Scientist: How can a nanobody grip a surface where oily strand side chains lie among polar groups and exposed backbone? Covering the former sheds water favorably, but burying the latter calls for hydrogen-bond partners. Our target is an archaeal DUF424 family protein.

Target: MSKQKEMYIKEHNLDSGLMVAVCDTELVGKCFVDGELKLEITEGFYKGEEVTEREVIASLKLATIANLVGKRAIKCAVDNNFIADANVIFVDGVPHAQMVKF

Starting nanobody: QVQLVESGGGLVQAGGSLTLSCVASGRTSSINLAGWFRQAPGKEREFVAAIRRGGSNTNYADSVKGRFTISRDDAKNTVYLQMNSLKPEETAVYYCAAIGLFDGPSDGSPFQYWGQGTQVTVSS

Here is the predicted structure of the unmutated complex.
Amino acid sequence: MSKQKEMYIKEHNLDSGLMVAVCDTELVGKCFVDGELKLEITEGFYKGEEVTEREVIASLKLATIANLVGKRAIKCAVDNNFIADANVIFVDGVPHAQMVKF
Amino acid sequence: QVQLVESGGGLVQAGGSLTLSCVASGRTSSINLAGWFRQAPGKEREFVAAIRRGGSNTNYADSVKGRFTISRDDAKNTVYLQMNSLKPEETAVYYCAAIGLFDGPSDGSPFQYWGQGTQVTVSS
């Protein structure tokens, strides 16, 4: 069905705006290391509501900053022009990007 | 954790130039975005310029475009702001700010790391 929920989103309300953490569901609780980079997908920061791609897009439109981790989260953000492909980094093969609005 | 220290502020005549430096220390390889903000007395802090990891993506406030240039030297962990044709209304404390690749919110600011600021005074 079209209601697949394969990502987590957690919204963090800041004085300066909305911070959104998005990750593919299977990545929560994992840690990836690549040289000096260490990417920890903590439950406190990433594990919020299970959401569809449509819900992720809606939240990213409102966010002033977002951290996105995983193939599905990154594809969603790149395909909808929230982040540029060149801004995606890989940590032990796991894609990560950060959206920041000024 | 990352520490930022600004330098290069001072007194300059209107129309003059000044270069600000921001040296980063600590876990500097995780810095994604670094930039400059400024705050004049009695005003809210405002965005000036930012530069993304890798150095090619820059962003400027409309009021400084064409006069200010941001750059970074990753080997020295340093971000520079070249300010030309300075105006008296640009008198402010200039702050270096950064956000790490993986950092989340800590105090209600999207930028996690801030320097203590350097004073720039532009006299007429």

Colleague: Every structure and binding effect here comes from prediction, not laboratory measurement. Numbering is sequential along each chain, without an antibody scheme. Replacements are always in the binder, mainly in its three binding loops, the CDRs.

Scientist: Do serine 29 to alanine in CDR1 and phenylalanine 102 to asparagine in CDR3 improve recognition?

Colleague: No, predicted recognition is about unchanged, so the start remains the running best. Ala29 cannot hydrogen-bond to target Glu36. Asn102 trades packing around target Leu37, Leu39 and Ile89 for hydrogen bonds to Tyr46 and the Glu40 backbone, perhaps an even exchange.

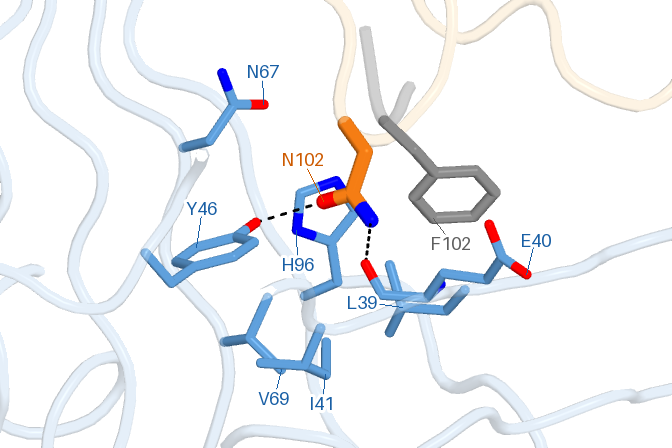
Phenylalanine 102 to asparagine near target Glu40 and Tyr46, with the old side chain gray, the new orange and target residues blue. Throughout, dashed lines are the polar contacts of just the one model drawn; the text follows the consensus of the predictions, so the two can differ.

Scientist: Does a variant with leucine 33 to glutamine and glycine 104 to leucine lose or gain affinity?

Colleague: It loses predicted affinity and has no reliable pose. Leu33 covered target Val100 and Phe102, which polar glutamine may suit poorly, though Leu104 could also be responsible.

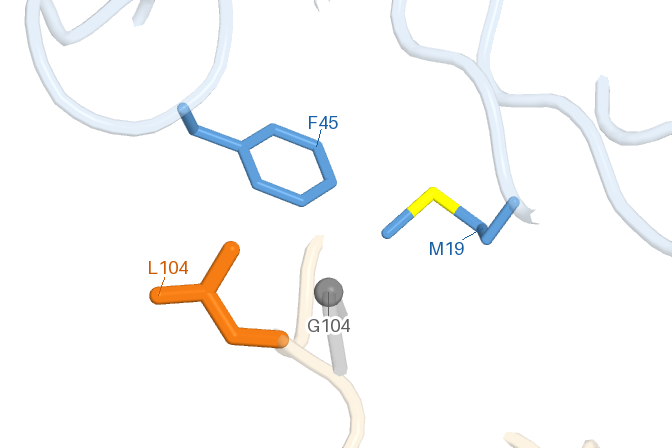
Glycine 104 to leucine near target Met19 and Phe45.

Scientist: Could serine 29 to arginine, phenylalanine 102 to lysine and glycine 104 to tyrosine tighten the hold?

Colleague: No, the modelled hold is looser and the placement uncertain. Lysine puts a charge where the binder's ring met oily residues, but any of the three could matter.

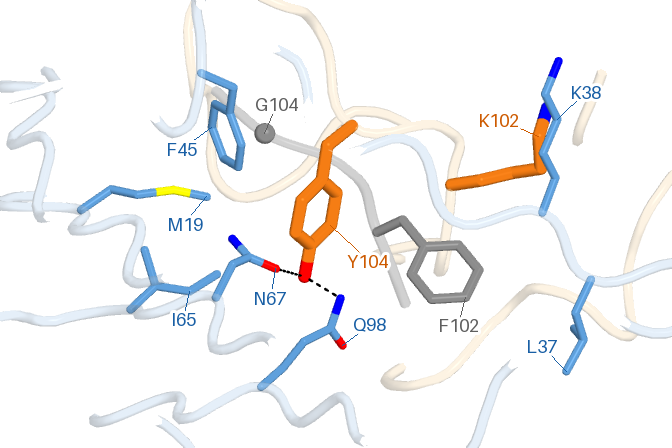
Phenylalanine 102 to lysine and glycine 104 to tyrosine, with target Leu37, Lys38 and Phe45.

Scientist: Say whether isoleucine 99 to phenylalanine and glycine 108 to tyrosine, both in CDR3, raise binding.

Colleague: They lower predicted binding, leaving no trustworthy arrangement. Ile99 rested on target Ile65, and Gly108 bonded backbone to backbone with target Ser16. Rings may crowd either spot.

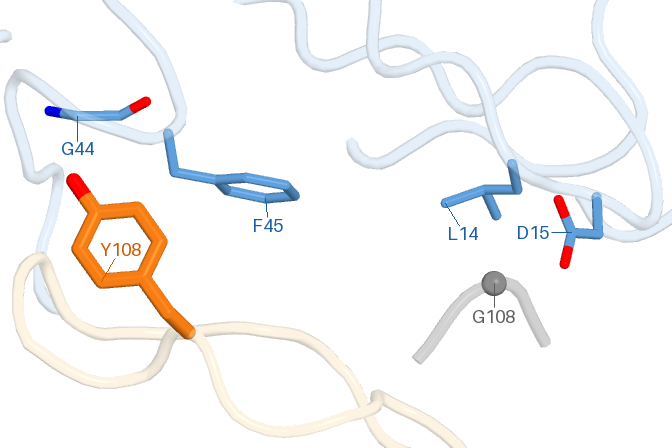
Glycine 108 to tyrosine, laid onto the earlier pose, near target Leu14 and Asp15.

Scientist: With serine 29 to tyrosine and serine 30 to tryptophan, would the binder hold more firmly?

Colleague: No, less firmly in the prediction, which cannot place it confidently. Ser29 bonded to target Glu36, while Ser30 had no steady partner. Two large rings may not fit there.

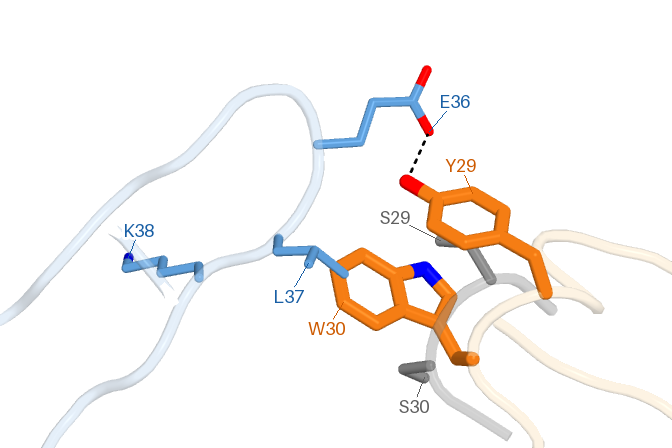
Serine 29 to tyrosine and serine 30 to tryptophan near target Glu36, Leu37 and Lys38.

Scientist: Consider phenylalanine 111 to leucine in CDR3. Does it raise, lower or preserve binding?

Colleague: It lowers computed binding, and the pose becomes doubtful. Phe111 lay against the target's Phe102. Leucine is oily too, so the ring's size or flat face probably matters.

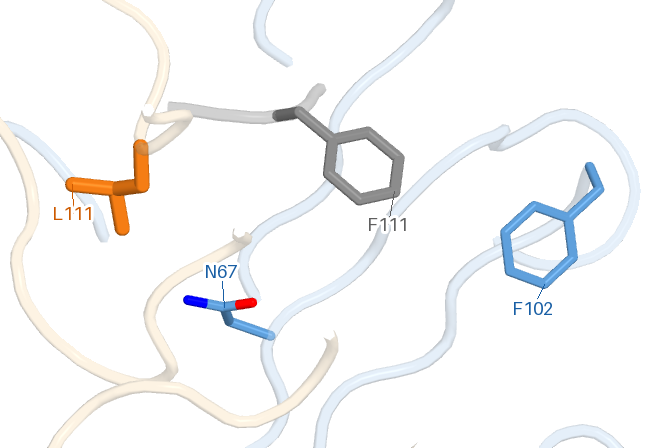
Phenylalanine 111 to leucine, laid onto the earlier pose, with target Asn67 and Phe102.

Scientist: Do arginine 52 to tyrosine in CDR2, leucine 101 to isoleucine and phenylalanine 102 to asparagine improve recognition?

Colleague: Yes, predicted recognition improves, making this the running best. Tyr52 keeps arginine's contacts with target Asn87 and the Gln98 backbone. Ile101 reaches target Leu37 as well as Ile89, while Asn102 bonds to Tyr46 and the Glu40 and His96 backbones. Isoleucine may cover oily surface that the departing ring exposes, but no replacement is isolated.

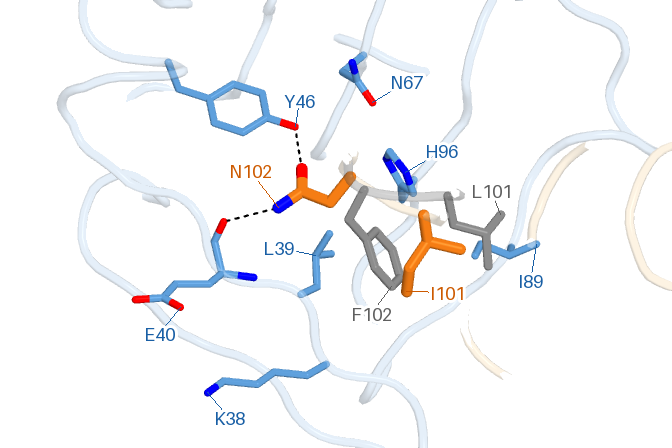
Phenylalanine 102 to asparagine and leucine 101 to isoleucine, with target Glu40, Tyr46, Ile89 and His96.

Scientist: Tell me whether asparagine 32 to arginine with leucine 33 to tryptophan, in CDR1, loses or gains affinity.

Colleague: It gains predicted affinity and becomes the running best. Arg32 gives up a hydrogen bond to target Gln98 but reaches Ile89. Trp33 still covers target Val100 and adds a bond to the Gln98 backbone, which leucine's side chain cannot make. Framework Arg45 also pairs with target Asp15. The credit cannot be divided.

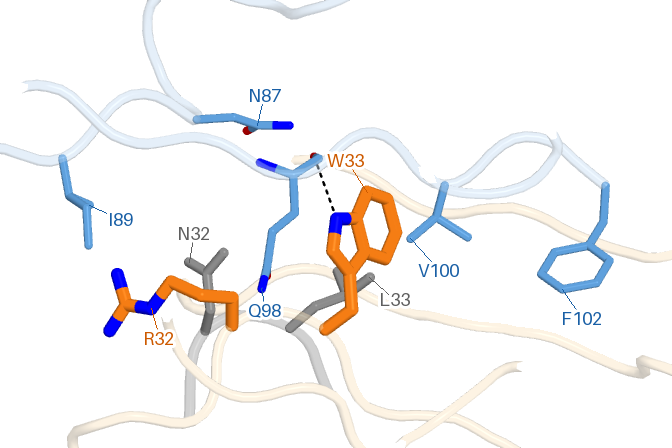
Asparagine 32 to arginine and leucine 33 to tryptophan near target Ile89, Gln98 and Val100.

Scientist: Could isoleucine 101 to tyrosine and glycine 108 to histidine give a tighter hold?

Colleague: No, a looser one is predicted. Tyr101 bonds to the target's Lys38 backbone but leaves Leu39. His108 bonds to target Asp15, replacing glycine's backbone pairing there, and Trp33 loses its hydrogen bond. New bonds need not repay the disturbance.

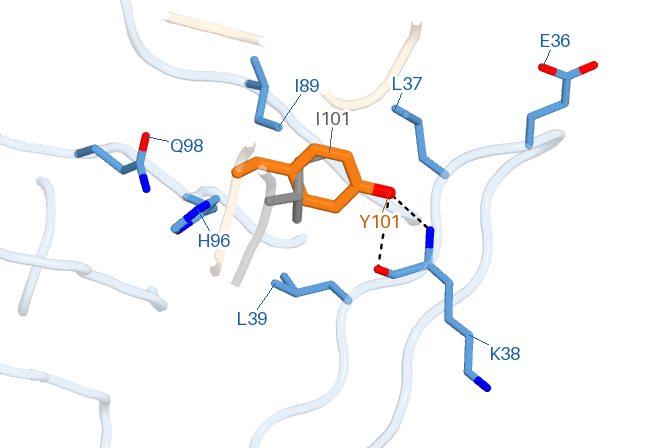
Isoleucine 101 to tyrosine among target Leu37, Lys38, Leu39 and Ile89.

Scientist: Say whether isoleucine 99 to threonine, proline 110 to threonine and phenylalanine 111 to isoleucine raise binding.

Colleague: They lower predicted binding sharply, with no dependable pose. The original trio covered target Ile65, Val100 and Phe102, and smaller or more polar residues plausibly undo that hydrophobic cluster.

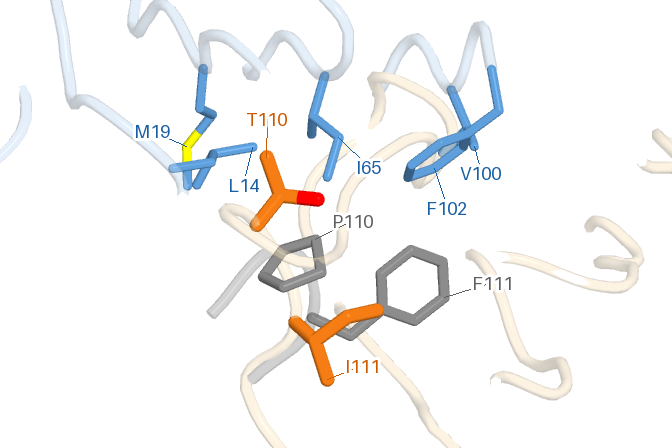
Phenylalanine 111 to isoleucine and proline 110 to threonine, laid onto the earlier pose, near target Ile65, Val100 and Phe102.

Scientist: With asparagine 57 to serine, isoleucine 101 to proline and glycine 104 to serine, would it hold more firmly?

Colleague: No, far less firmly, as modelled. Ser57 in CDR2 gains a bond to target Asn87, and Ser104 only grazes Phe45. Pro101 gives up isoleucine's packing against target Leu37, Leu39, Ile89 and His96, making it the likeliest cause.

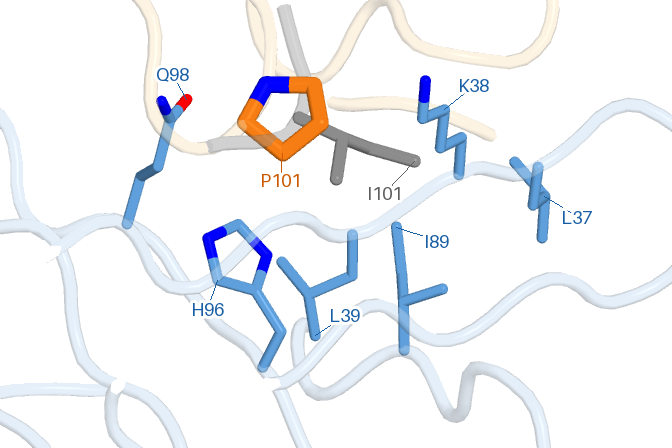
Isoleucine 101 to proline among target Leu37, Leu39, Ile89 and His96.

Scientist: Consider serine 30 to methionine with arginine 32 to lysine. What happens to binding?

Colleague: Predicted binding falls steeply, and the placement is unreliable. Ser30 only brushed target Leu37, while Arg32 lay on Ile89 and Gln98. Lysine keeps the charge without arginine's flat tip, but methionine could equally be responsible.

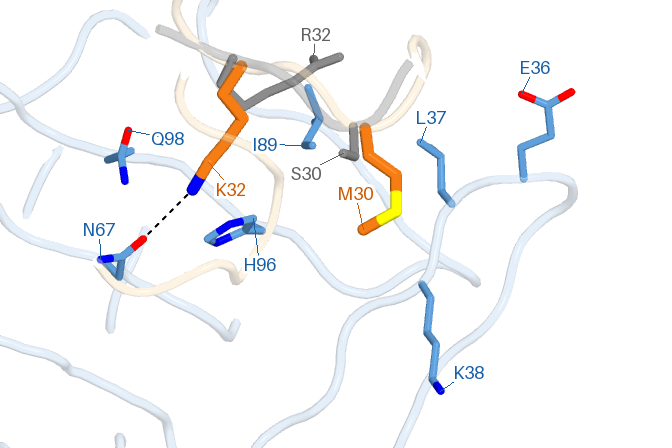
Arginine 32 to lysine and serine 30 to methionine, with target Leu37, Ile89 and Gln98.

Scientist: Do serine 30 to glycine, asparagine 57 to phenylalanine and glycine 104 to glutamine improve recognition?

Colleague: No, computed recognition hardly moves, so the running best stays. Phe57 settles against target Ala84, Ala86 and Asn87, and Gln104 bonds to Thr42. Losses elsewhere, including Ile99 against target Ile65, may offset these additions.

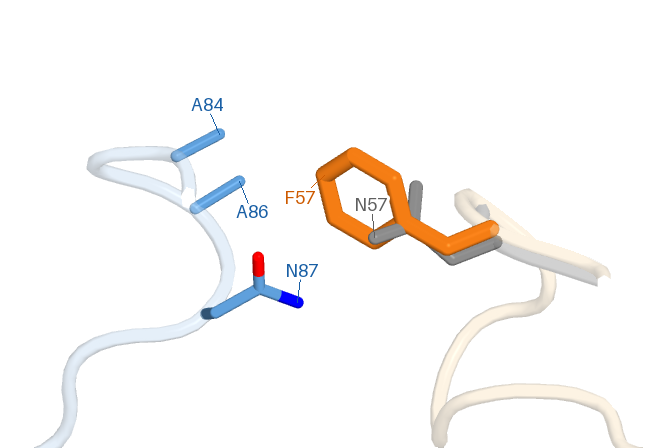
Asparagine 57 to phenylalanine beside target Ala84, Ala86 and Asn87.

Scientist: Does the arginine 32 to tyrosine variant lose or gain affinity?

Colleague: It loses predicted affinity. Tyr32 keeps target Ile89 and Gln98 and adds a bond to His96, but neighboring Trp33 loses its bond to the Gln98 backbone. The rigid ring may shift the loop.

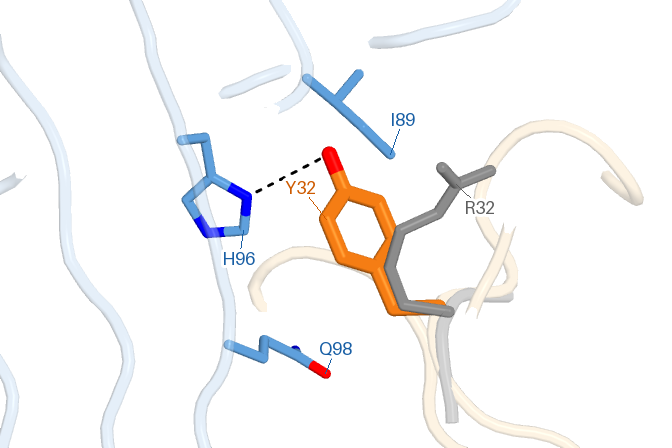
Arginine 32 to tyrosine near target Ile89, His96 and Gln98.

Scientist: Could glycine 108 to leucine tighten the hold?

Colleague: No, the expected hold is looser. Backbone pairing with target Asp15 disappears, as does binder Arg45's salt bridge, while leucine only skims target Leu14. Glycine probably permits a closer approach, consistent with the variants carrying tyrosine or histidine here.

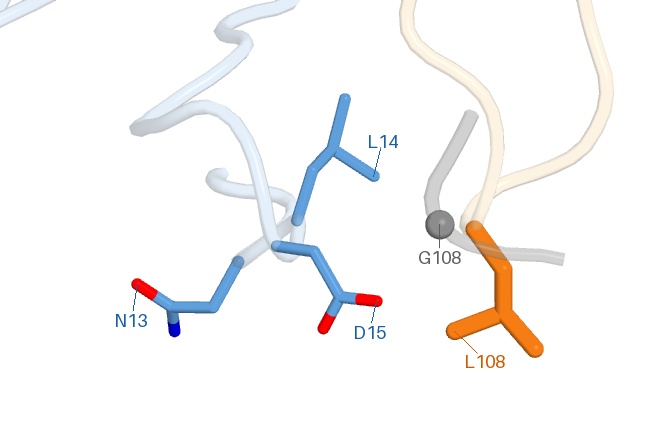
Glycine 108 to leucine near target Leu14 and Asp15.

Scientist: Say whether serine 29 to alanine with aspartate 103 to proline raises binding.

Colleague: It does in the prediction, giving a new running best. Ala29 sheds the bond to target Glu36. Asp103 scarcely met target Phe45 and Asn67, whereas Pro103 sits against both. Removing charge beside a ring and stiffening CDR3 could help, though proline is not tested alone.

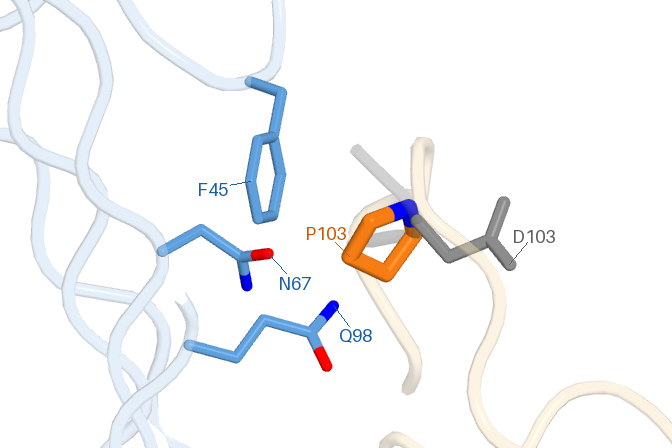
Aspartate 103 to proline beside target Phe45 and Asn67.

Scientist: With arginine 32 to asparagine, asparagine 59 to phenylalanine and isoleucine 101 to tryptophan, would it hold more firmly?

Colleague: No, much less firmly, by prediction. Asn32 bonds to target His96, and Phe59 in CDR2 keeps touching target Phe102. Trp101 reaches target Val91 but leaves Leu39, and binder Asn102 loses its bond to the Lys38 backbone. Tryptophan's bulk may displace its neighbor.

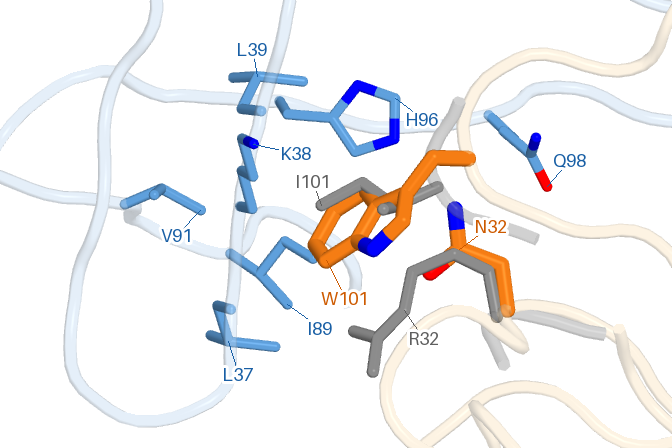
Isoleucine 101 to tryptophan and arginine 32 to asparagine near target Leu37, Val91 and His96.

Scientist: Consider arginine 32 to asparagine alone. Does it raise, lower or preserve binding?

Colleague: It raises predicted binding and is carried forward, implicating Phe59, Trp101 or both in the preceding loss. Asn32 bonds to target His96, binder Arg53 takes over against Ile89, and Ile101's backbone bonds to target Asn67. Tyr32 also bonded to His96, so asparagine's compactness probably matters.

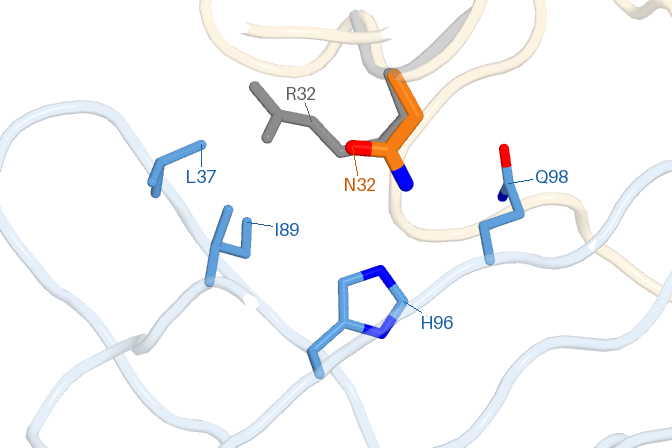
Arginine 32 to asparagine near target His96 and Gln98.

Scientist: Do glycine 54 to asparagine, serine 56 to glycine and serine 109 to asparagine improve recognition?

Colleague: No, predicted recognition is essentially unaffected, and the running best stands. These CDR2 and CDR3 residues merely brush target Ile89, Asn87 and Ser16, so probably contribute little.

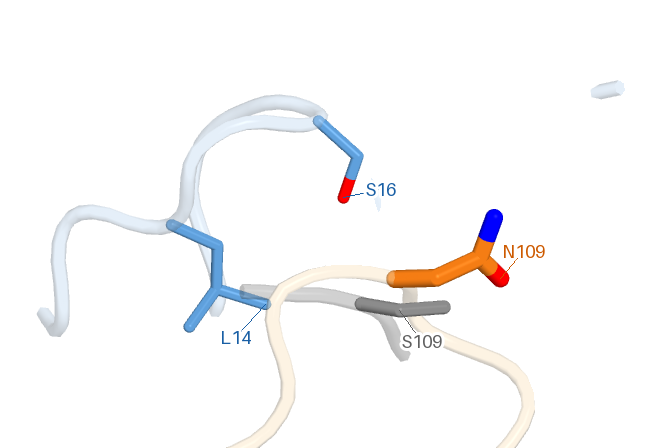
Serine 109 to asparagine near target Leu14 and Ser16.

Scientist: Which design is best overall?

Colleague: The one with Ala29, Trp33, Tyr52, Ile101, Asn102 and Pro103, and Asn32 restored. Its interface is confidently modelled and its predicted binding far exceeds the start's.

Final nanobody: QVQLVESGGGLVQAGGSLTLSCVASGRTASINWAGWFRQAPGKEREFVAAIYRGGSNTNYADSVKGRFTISRDDAKNTVYLQMNSLKPEETAVYYCAAIGINPGPSDGSPFQYWGQGTQVTVSS

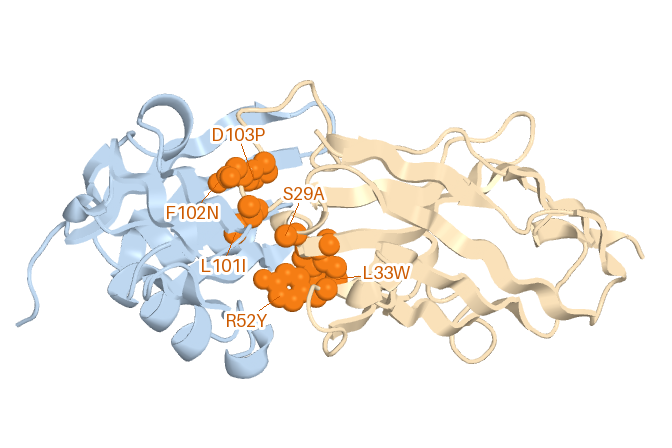
The final complex, target pale blue and binder pale orange, with side chains that differ from the start as orange spheres.

Scientist: What does this target want from a binder?

Colleague: The predictions favor hydrophobic cover for target Ile65, Val100 and Phe102, supplied by binder Trp33, Ile99, Pro110 and Phe111. They favor a medium branched side chain at 101 against target Leu39, and proline at 103 against Phe45. Polar groups want well-placed partners: binder Asn32 for target His96, Tyr52 for the Asn87 and Gln98 backbones, and Asn102 for those of Lys38 and Glu40, with Gly108 allowing backbone pairing near Ser16. They disfavor side chains at 108, shrinking Phe111 and tyrosine at 32, and, less certainly, proline or large aromatics at 101. Extra contacts count for little when they unsettle existing ones.